# Side-chain changes in a nanobody against a DUF5666 protein

The target is a bacterial DUF5666 domain-containing protein, and the sequence used here may be just one domain of it.

Target sequence: MKKITLTLAGALVMLTIACSQQPSSTSSQTSAPAEQSQAAAPATGAHTFSGEIMDSMCAGMGGHEQMLQGGKVKNAKECTLACIKMGATYVLYNSASKTTYQLDDQKKPEQFAGEKVTVTGSLDAATNTIHIENIALTTS

Starting nanobody (VHH): QLQLVESGGGLVQAGGSLRLSCTASGSTYFMGWFRQGPGKEREFVAYIGGSGDITYYADSVKGRFTISRDNAKNTLYLQMNSLKSEDTAVYYCAAQPNVYVVPWVWGKGTRVTVSS

In silico complex, binder last:
């Protein structure tokens, strides 16, 4: 029998939403930690997610730094769009938590390339993919 | 458990050429070459898309280096021409296994030394 050792499914480990999702949905509103997530999240299956619209190539490297050091792209938008031309996908990357989510819709994110946004949608935990309902620039 | 194995590094005279290879043990989508010179941070060299048709190069190597891939052999190449002493580095192959796996997998590297 061949033993198949799966190493590195680490992407699933960044499932902070799993913590917010498991709970008895309305047991208490006190936790209002808005802190994290729950802004609009209580709707069945719909939650909010924050981060930058980034390409999957740069997200895997932890950001745009290495591409910017190469001198060909000047900012996050250019870096993201260049990598998309190479066949990368748009993802939602939160640099503070190092959390990366795949995005099912690949057209809506284009106008937000390199921008900080809030995405409303539902998460498919098996693929770590957000099914986008809405994207909006994060207000400061 | 994707693994990447580089080969083809060595000592080469300035102005010379060298071809690096990287064999992947499983499926790959994006692939690229990076390098780390003595006392320097690791830097991007070149990327190639999954089909091999789209490439992107750092300005420092554009026109001298050519990235390519043979998907039937799961092998990535870097043809390095007109080598300069500043090209001396450990060269790393890197790949993403598919569009759903964001972390890059890295090879152990192959050393290139360009002598004057």

The site is largely helical and rich in methionine, with target M57, M61, M67 and M86 offering flexible, nonpolar surface. The target's loop residues G71 to V73 and G87 to T89 also belong to it, as do its strand residues V91, T100 and Q102.

All structures and binding effects described here are computed rather than measured, so they may be mistaken. Every mutation is in the nanobody, which is numbered sequentially, and each mutant is made from and compared with the best design so far.

## 1. F30I

In CDR1, the binder's F30 rests against target M57, M86, G87 and A88. Replacing it with isoleucine is predicted to be strongly deleterious. The mutant cannot be placed reliably on the target, so we can only infer that the ring helps to seat the starting design.

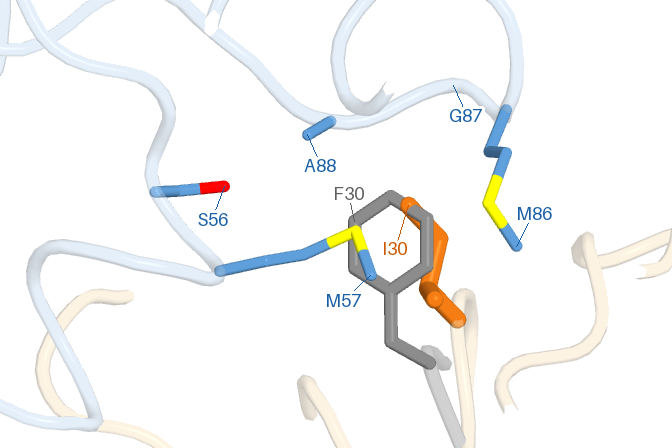
F30I near target S56, M57, M86, G87 and A88, with the old side chain gray, the new one orange and target residues blue. Here and below, any dashes link polar atoms that lie close in one sampled model; the text follows the consensus of the predictions, so the two can differ.

## 2. Y29F

This mutation removes the hydroxyl from the neighboring Y29, which lies against target G87. The predicted effect is neutral, and the starting design stays. Phenylalanine touches the same glycine, suggesting that the ring is enough for this contact.

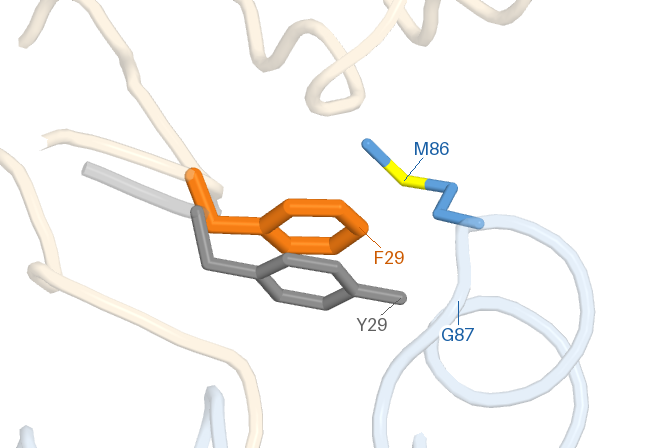
Y29F beside target M86 and G87.

## 3. Y47W

At the base of CDR2, binder Y47 meets target M57, M61, M67 and M86. Enlarging it to tryptophan is predicted to be neutral, so tyrosine remains. The indole loses M86 but keeps the other methionines, whose flexible side chains probably adjust around it.

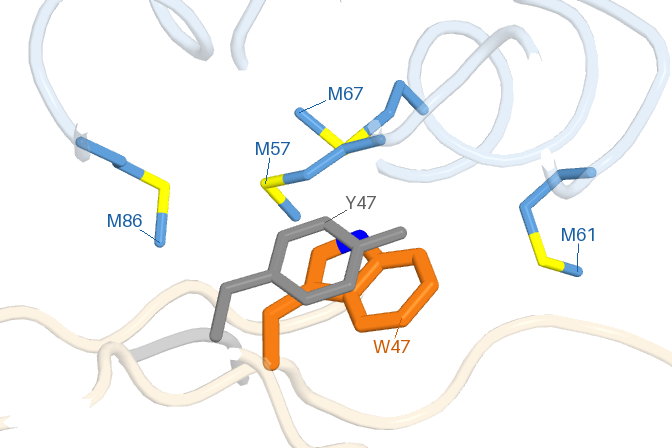
Y47W among target M57, M61, M67 and M86.

## 4. G49N

Asparagine replaces G49 in CDR2, which only grazes target M86. The mutation is predicted to be beneficial and is carried forward.

N49 also makes only a glancing contact with that methionine. Elsewhere, target M61 loses binder Y47 and gains binder W106. The local contacts do not explain the benefit, though replacing a glycine may restrain the loop or adjust how the nanobody sits.

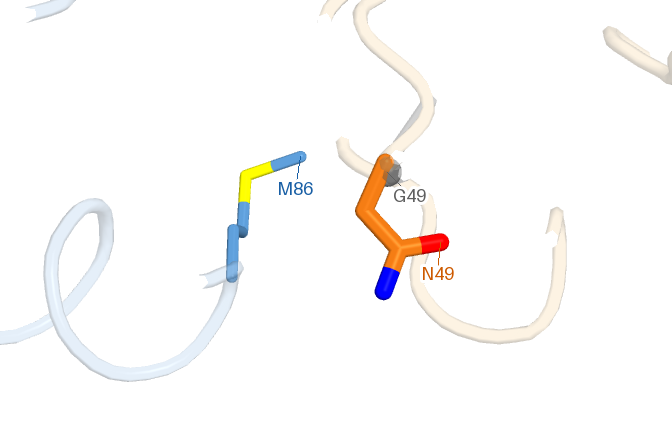
G49N near target M86, with the old binder superimposed on the new pose.

## 5. P97A and V99K

Both mutations lie in CDR3. P97 has no consistent contact with the target, while V99 leans on target T89 and hydrogen-bonds through its backbone to target S56 and T89. Together they are predicted to be beneficial, and both join G49N in the best design so far.

K99 retains only the bond to S56, and binder Y100 now lies against T89. Removing a proline might let the loop settle differently, and lysine may suit an exposed position, but neither mutation can be credited separately.

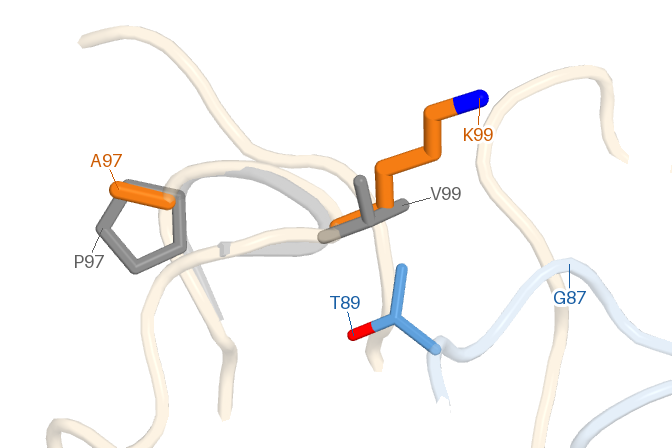
P97A and V99K with target G87 and T89.

## 6. Y47K

Binder Y47, now touching target M57, M67 and M86, becomes lysine. The prediction is neutral, and the mutation is not kept. K47 reaches the same methionines, presumably with its methylene groups, while some surrounding contacts rearrange. An aromatic ring appears dispensable here.

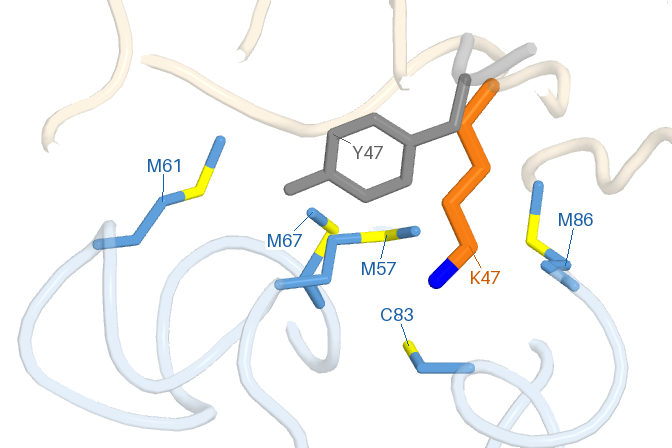
Y47K among target M57, M61, M67, C83 and M86.

## 7. Y47L and N49F

Leucine replaces Y47 against target M57, M67 and M86, while phenylalanine replaces N49, which by now rests on M86. This pair is predicted to be strongly deleterious.

L47 holds only M67, and F49 takes over M57 and M86. Covering the same methionines from a different position evidently does not compensate. The new ring may crowd the site or the leucine may be too short, and this mutant cannot distinguish the two.

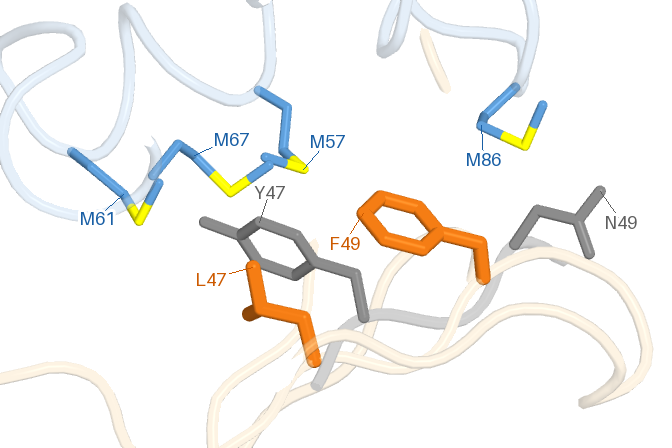
Y47L and N49F with target M57, M61, M67 and M86.

## 8. Y100N

In CDR3, Y100 lies against target T89 and makes a backbone hydrogen bond to target Q102. Asparagine here is predicted to be neutral, so tyrosine stays. N100 merely brushes target S56, T89 and Q102, which suggests that the tyrosine's contacts contribute little overall.

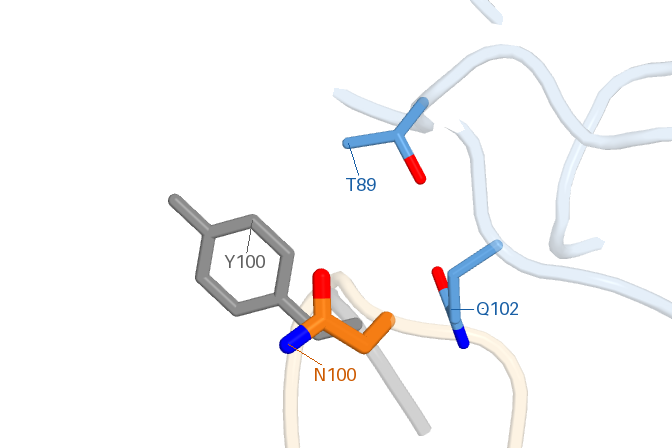
Y100N beside target T89 and Q102.

## 9. F30Y and Y100E

This mutant adds a hydroxyl to F30, which sits on target M57, M86, G87 and A88, and puts glutamate in place of Y100, next to target T89 and Q102. A large deleterious effect is predicted.

Y30 touches M57 and G87 and hydrogen-bonds to the G87 backbone, but it loses M86 and A88. E100 scarcely reaches Q102, and framework contacts shift around target Q66. The hydroxyl may displace the ring, or the new charge may be poorly accommodated, and either could account for the loss.

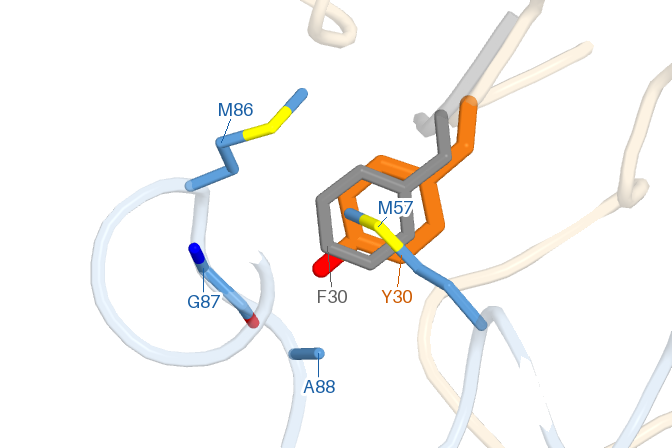
F30Y with target M57, M86, G87 and A88.

## 10. Y56R

Just beyond the CDR2 loop, binder Y56 lies against target M67, K72, V73 and A82. Changing it to arginine is predicted to be deleterious. R56 only skims target A82 and M86. It probably cannot reproduce the ring's nonpolar packing, and its positive charge may be unwelcome near K72.

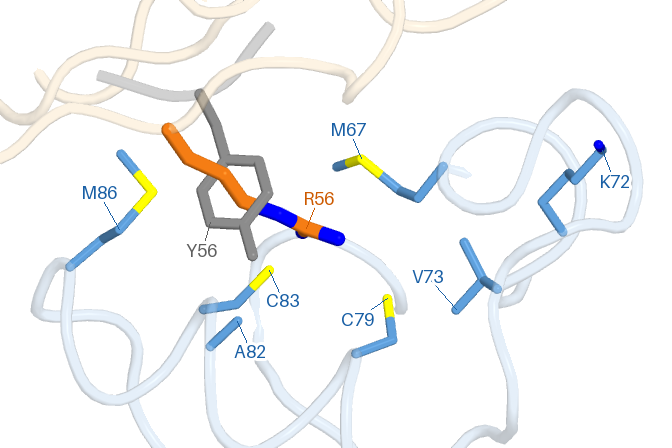
Y56R near target M67, K72, V73, A82 and M86.

## 11. V102F and W104F

Two CDR3 residues become phenylalanine. V102 touches target A59 and T100, while W104 covers target M57, G60 and M61 and hydrogen-bonds to the M57 backbone. The combination is predicted to be highly deleterious.

F102 spreads over target S56, V91, T100 and Q102. F104 stays on M57 and G60 and gains a main-chain hydrogen bond with G60, but loses M61 and the bond to M57. Losing the indole is a plausible cause, although the bulk at 102 could also matter.

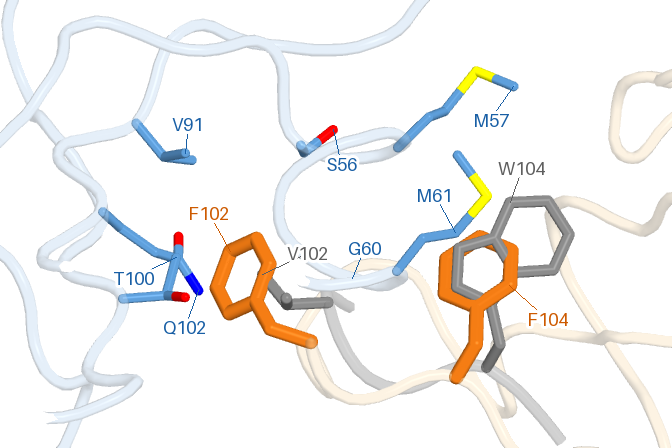
V102F and W104F with target S56, M57, G60, M61, V91, T100 and Q102.

## 12. Y56W

Tryptophan takes the place of binder Y56 against target M67, K72, V73 and A82. The predicted effect is strongly deleterious.

W56 keeps all those partners and adds target M86, so its own contacts do not explain the result. Binder W106 loses target M61, however, hinting that the larger ring disturbs the fit elsewhere. With arginine also disfavored, this position seems to need something close to tyrosine's size and shape.

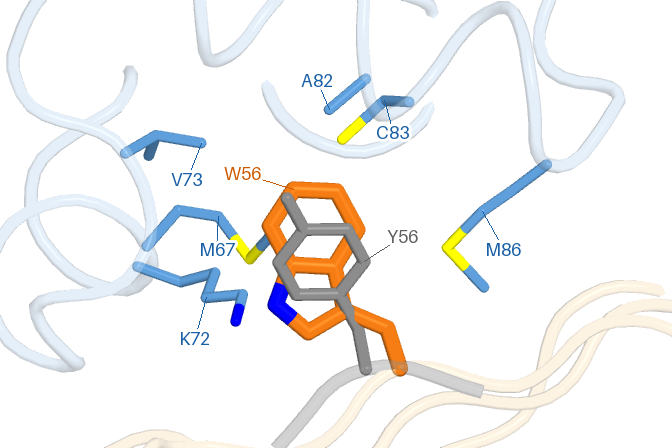
Y56W among target M67, K72, V73, A82 and M86.

## 13. N49S

Binder N49, in contact with target M86, is shortened to serine. This is predicted to be neutral, and asparagine is retained. S49 still reaches M86, so the earlier gain over glycine probably reflects having a small side chain here, with no particular need for an amide.

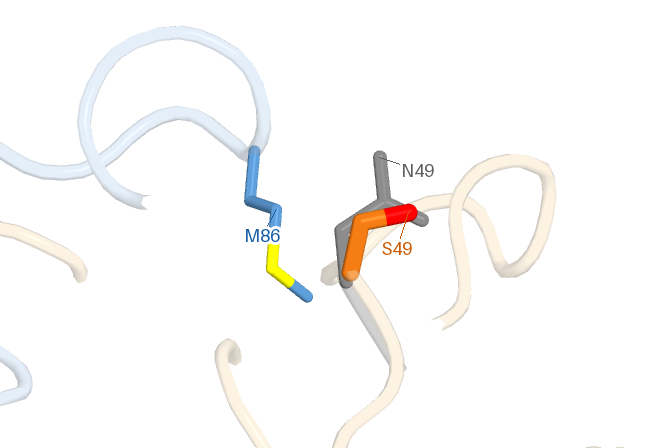
N49S beside target M86.

## 14. W104F

Here W104 alone becomes phenylalanine, replacing the indole that lies over target M57, G60 and M61 and hydrogen-bonds to the M57 backbone. The mutation is predicted to be strongly deleterious by itself.

F104 touches the same residues but has no ring NH to donate. Binder V102 also loses target T100, and binder W106 loses M61. The indole's hydrogen bond and breadth probably anchor this end of CDR3. Its loss could explain mutant 11, leaving the effect of V102F unresolved.

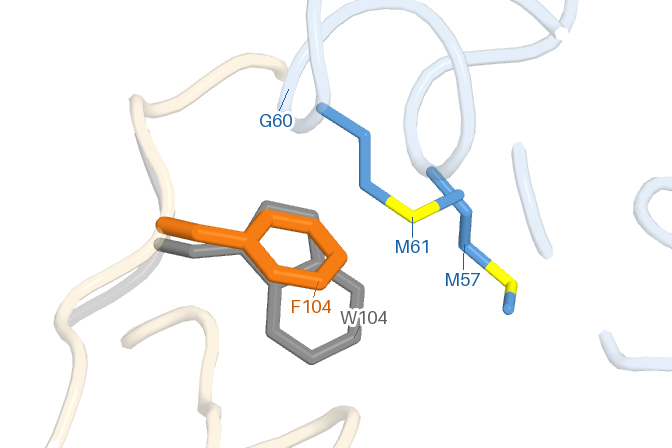
W104F against target M57, G60 and M61.

## 15. Q96I and W104I

Isoleucine replaces two CDR3 residues that hydrogen-bond to the target's backbone, Q96 at S56 and W104 at M57. The tryptophan also covers target M57, G60 and M61. This mutant is predicted to be severely deleterious.

Both bonds disappear, leaving I96 against M57 and I104 against G60 and M61. Nonpolar contact seems a poor substitute, even with new hydrogen bonds elsewhere. Since position 104 is sensitive on its own, the cost of Q96I remains uncertain.

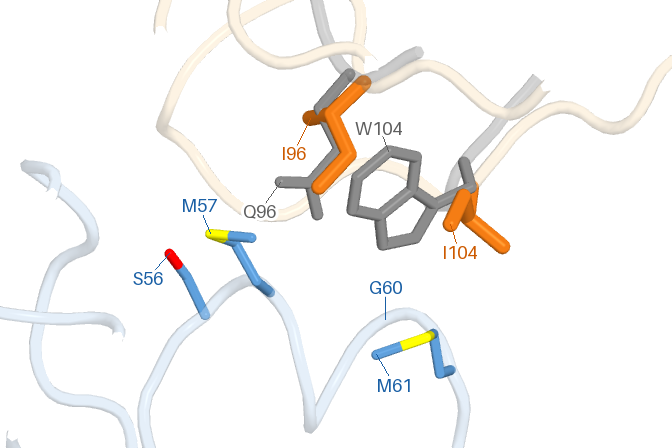
Q96I and W104I with target S56, M57, G60 and M61.

## 16. F30I

Isoleucine again replaces F30, which still contacts target M57, M86, G87 and A88, but the binder now carries G49N, P97A and V99K. In this setting the mutation is predicted to be beneficial, and it enters the best design so far.

I30 keeps all of the ring's partners. Binder Y29 settles onto G87 and hydrogen-bonds to its backbone, binder K99 gains target T89, and binder Y47 releases M86. The smaller side chain may let CDR1 draw closer. Given the opposite result in mutant 1, this probably works only once one or more of the intervening mutations have steadied the pose.

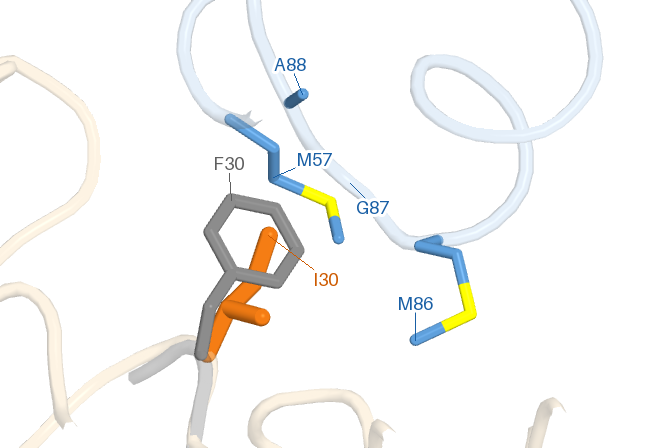
F30I with target M57, M86, G87 and A88, the old binder superimposed on the new pose.

## 17. N49Y

Tyrosine replaces binder N49 at its contact with target M86. The prediction is strongly deleterious, and no reliable binding pose emerges. There are thus no new contacts to interpret, but limited room at 49 would fit this result, the tolerance of serine and the poor showing of the pair containing N49F.

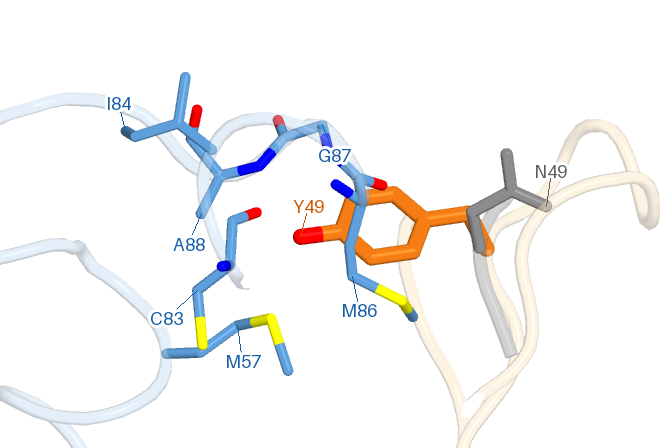
N49Y superimposed on the earlier design's pose, near target M57, C83, I84, M86, G87 and A88.

## 18. V101T

In CDR3, V101 makes no persistent contact with the target. Swapping it for the similarly shaped threonine is predicted to be neutral, and valine stays. T101 likewise has no steady partner, so the added hydroxyl probably matters little to the interface.

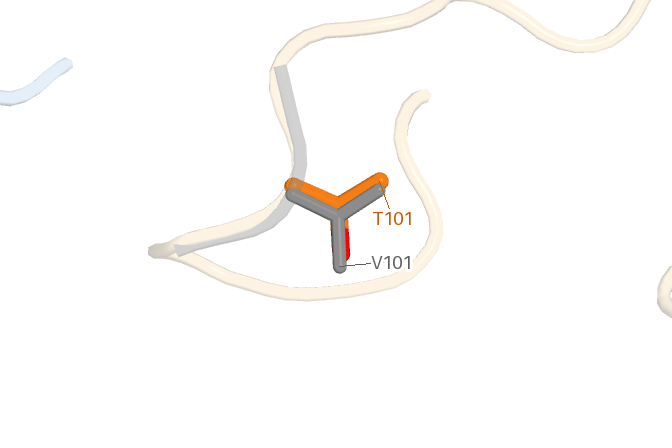
V101T, with no target residue close enough to be drawn.

## The best design and what the target favors

The best design overall is mutant 16, which carries F30I, G49N, P97A and V99K. It is predicted to be far better than the starting nanobody, and its interface is modelled with confidence.

Final sequence: QLQLVESGGGLVQAGGSLRLSCTASGSTYIMGWFRQGPGKEREFVAYINGSGDITYYADSVKGRFTISRDNAKNTLYLQMNSLKSEDTAVYYCAAQANKYVVPWVWGKGTRVTVSS

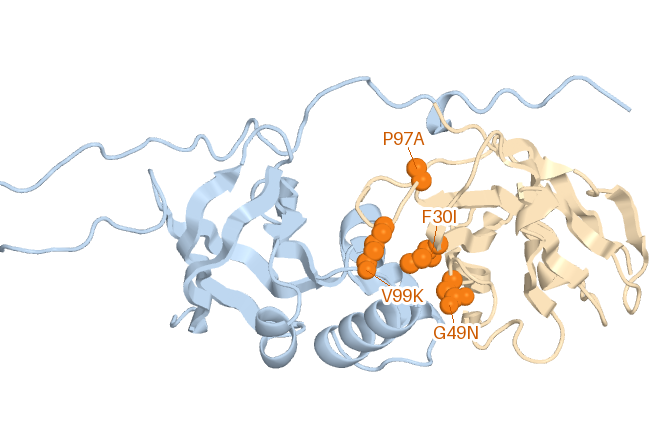
The whole final complex, with the target pale blue, the binder pale orange and the side chains that differ from the start as orange spheres.

The predictions favor a binder that covers the target's methionines with side chains of closely matched size and hydrogen-bonds to the backbone beside them. The clearest preferences are for binder W104, bonded to the backbone of target M57, and binder Y56, against target M67 and K72. Binder Q96 bonds to the backbone of target S56, and framework residues F34, F44 and W106 extend the packing over target M61, Q66 and M67, although none of these binder positions is tested alone.

Near target M86, the favored residue at binder position 49 is small and polar, either asparagine or serine. Position 30 suits a nonpolar side chain, with phenylalanine preferred in the starting design and isoleucine once G49N, P97A and V99K are present. The last two are supported only as a pair. Binder positions 29, 47, 100 and 101 tolerate the single substitutions tried.

The predictions argue against replacing the indole at 104, putting arginine or tryptophan at 56, or introducing an aromatic ring at 49. On this surface, a larger side chain can touch more of the target and still weaken predicted binding.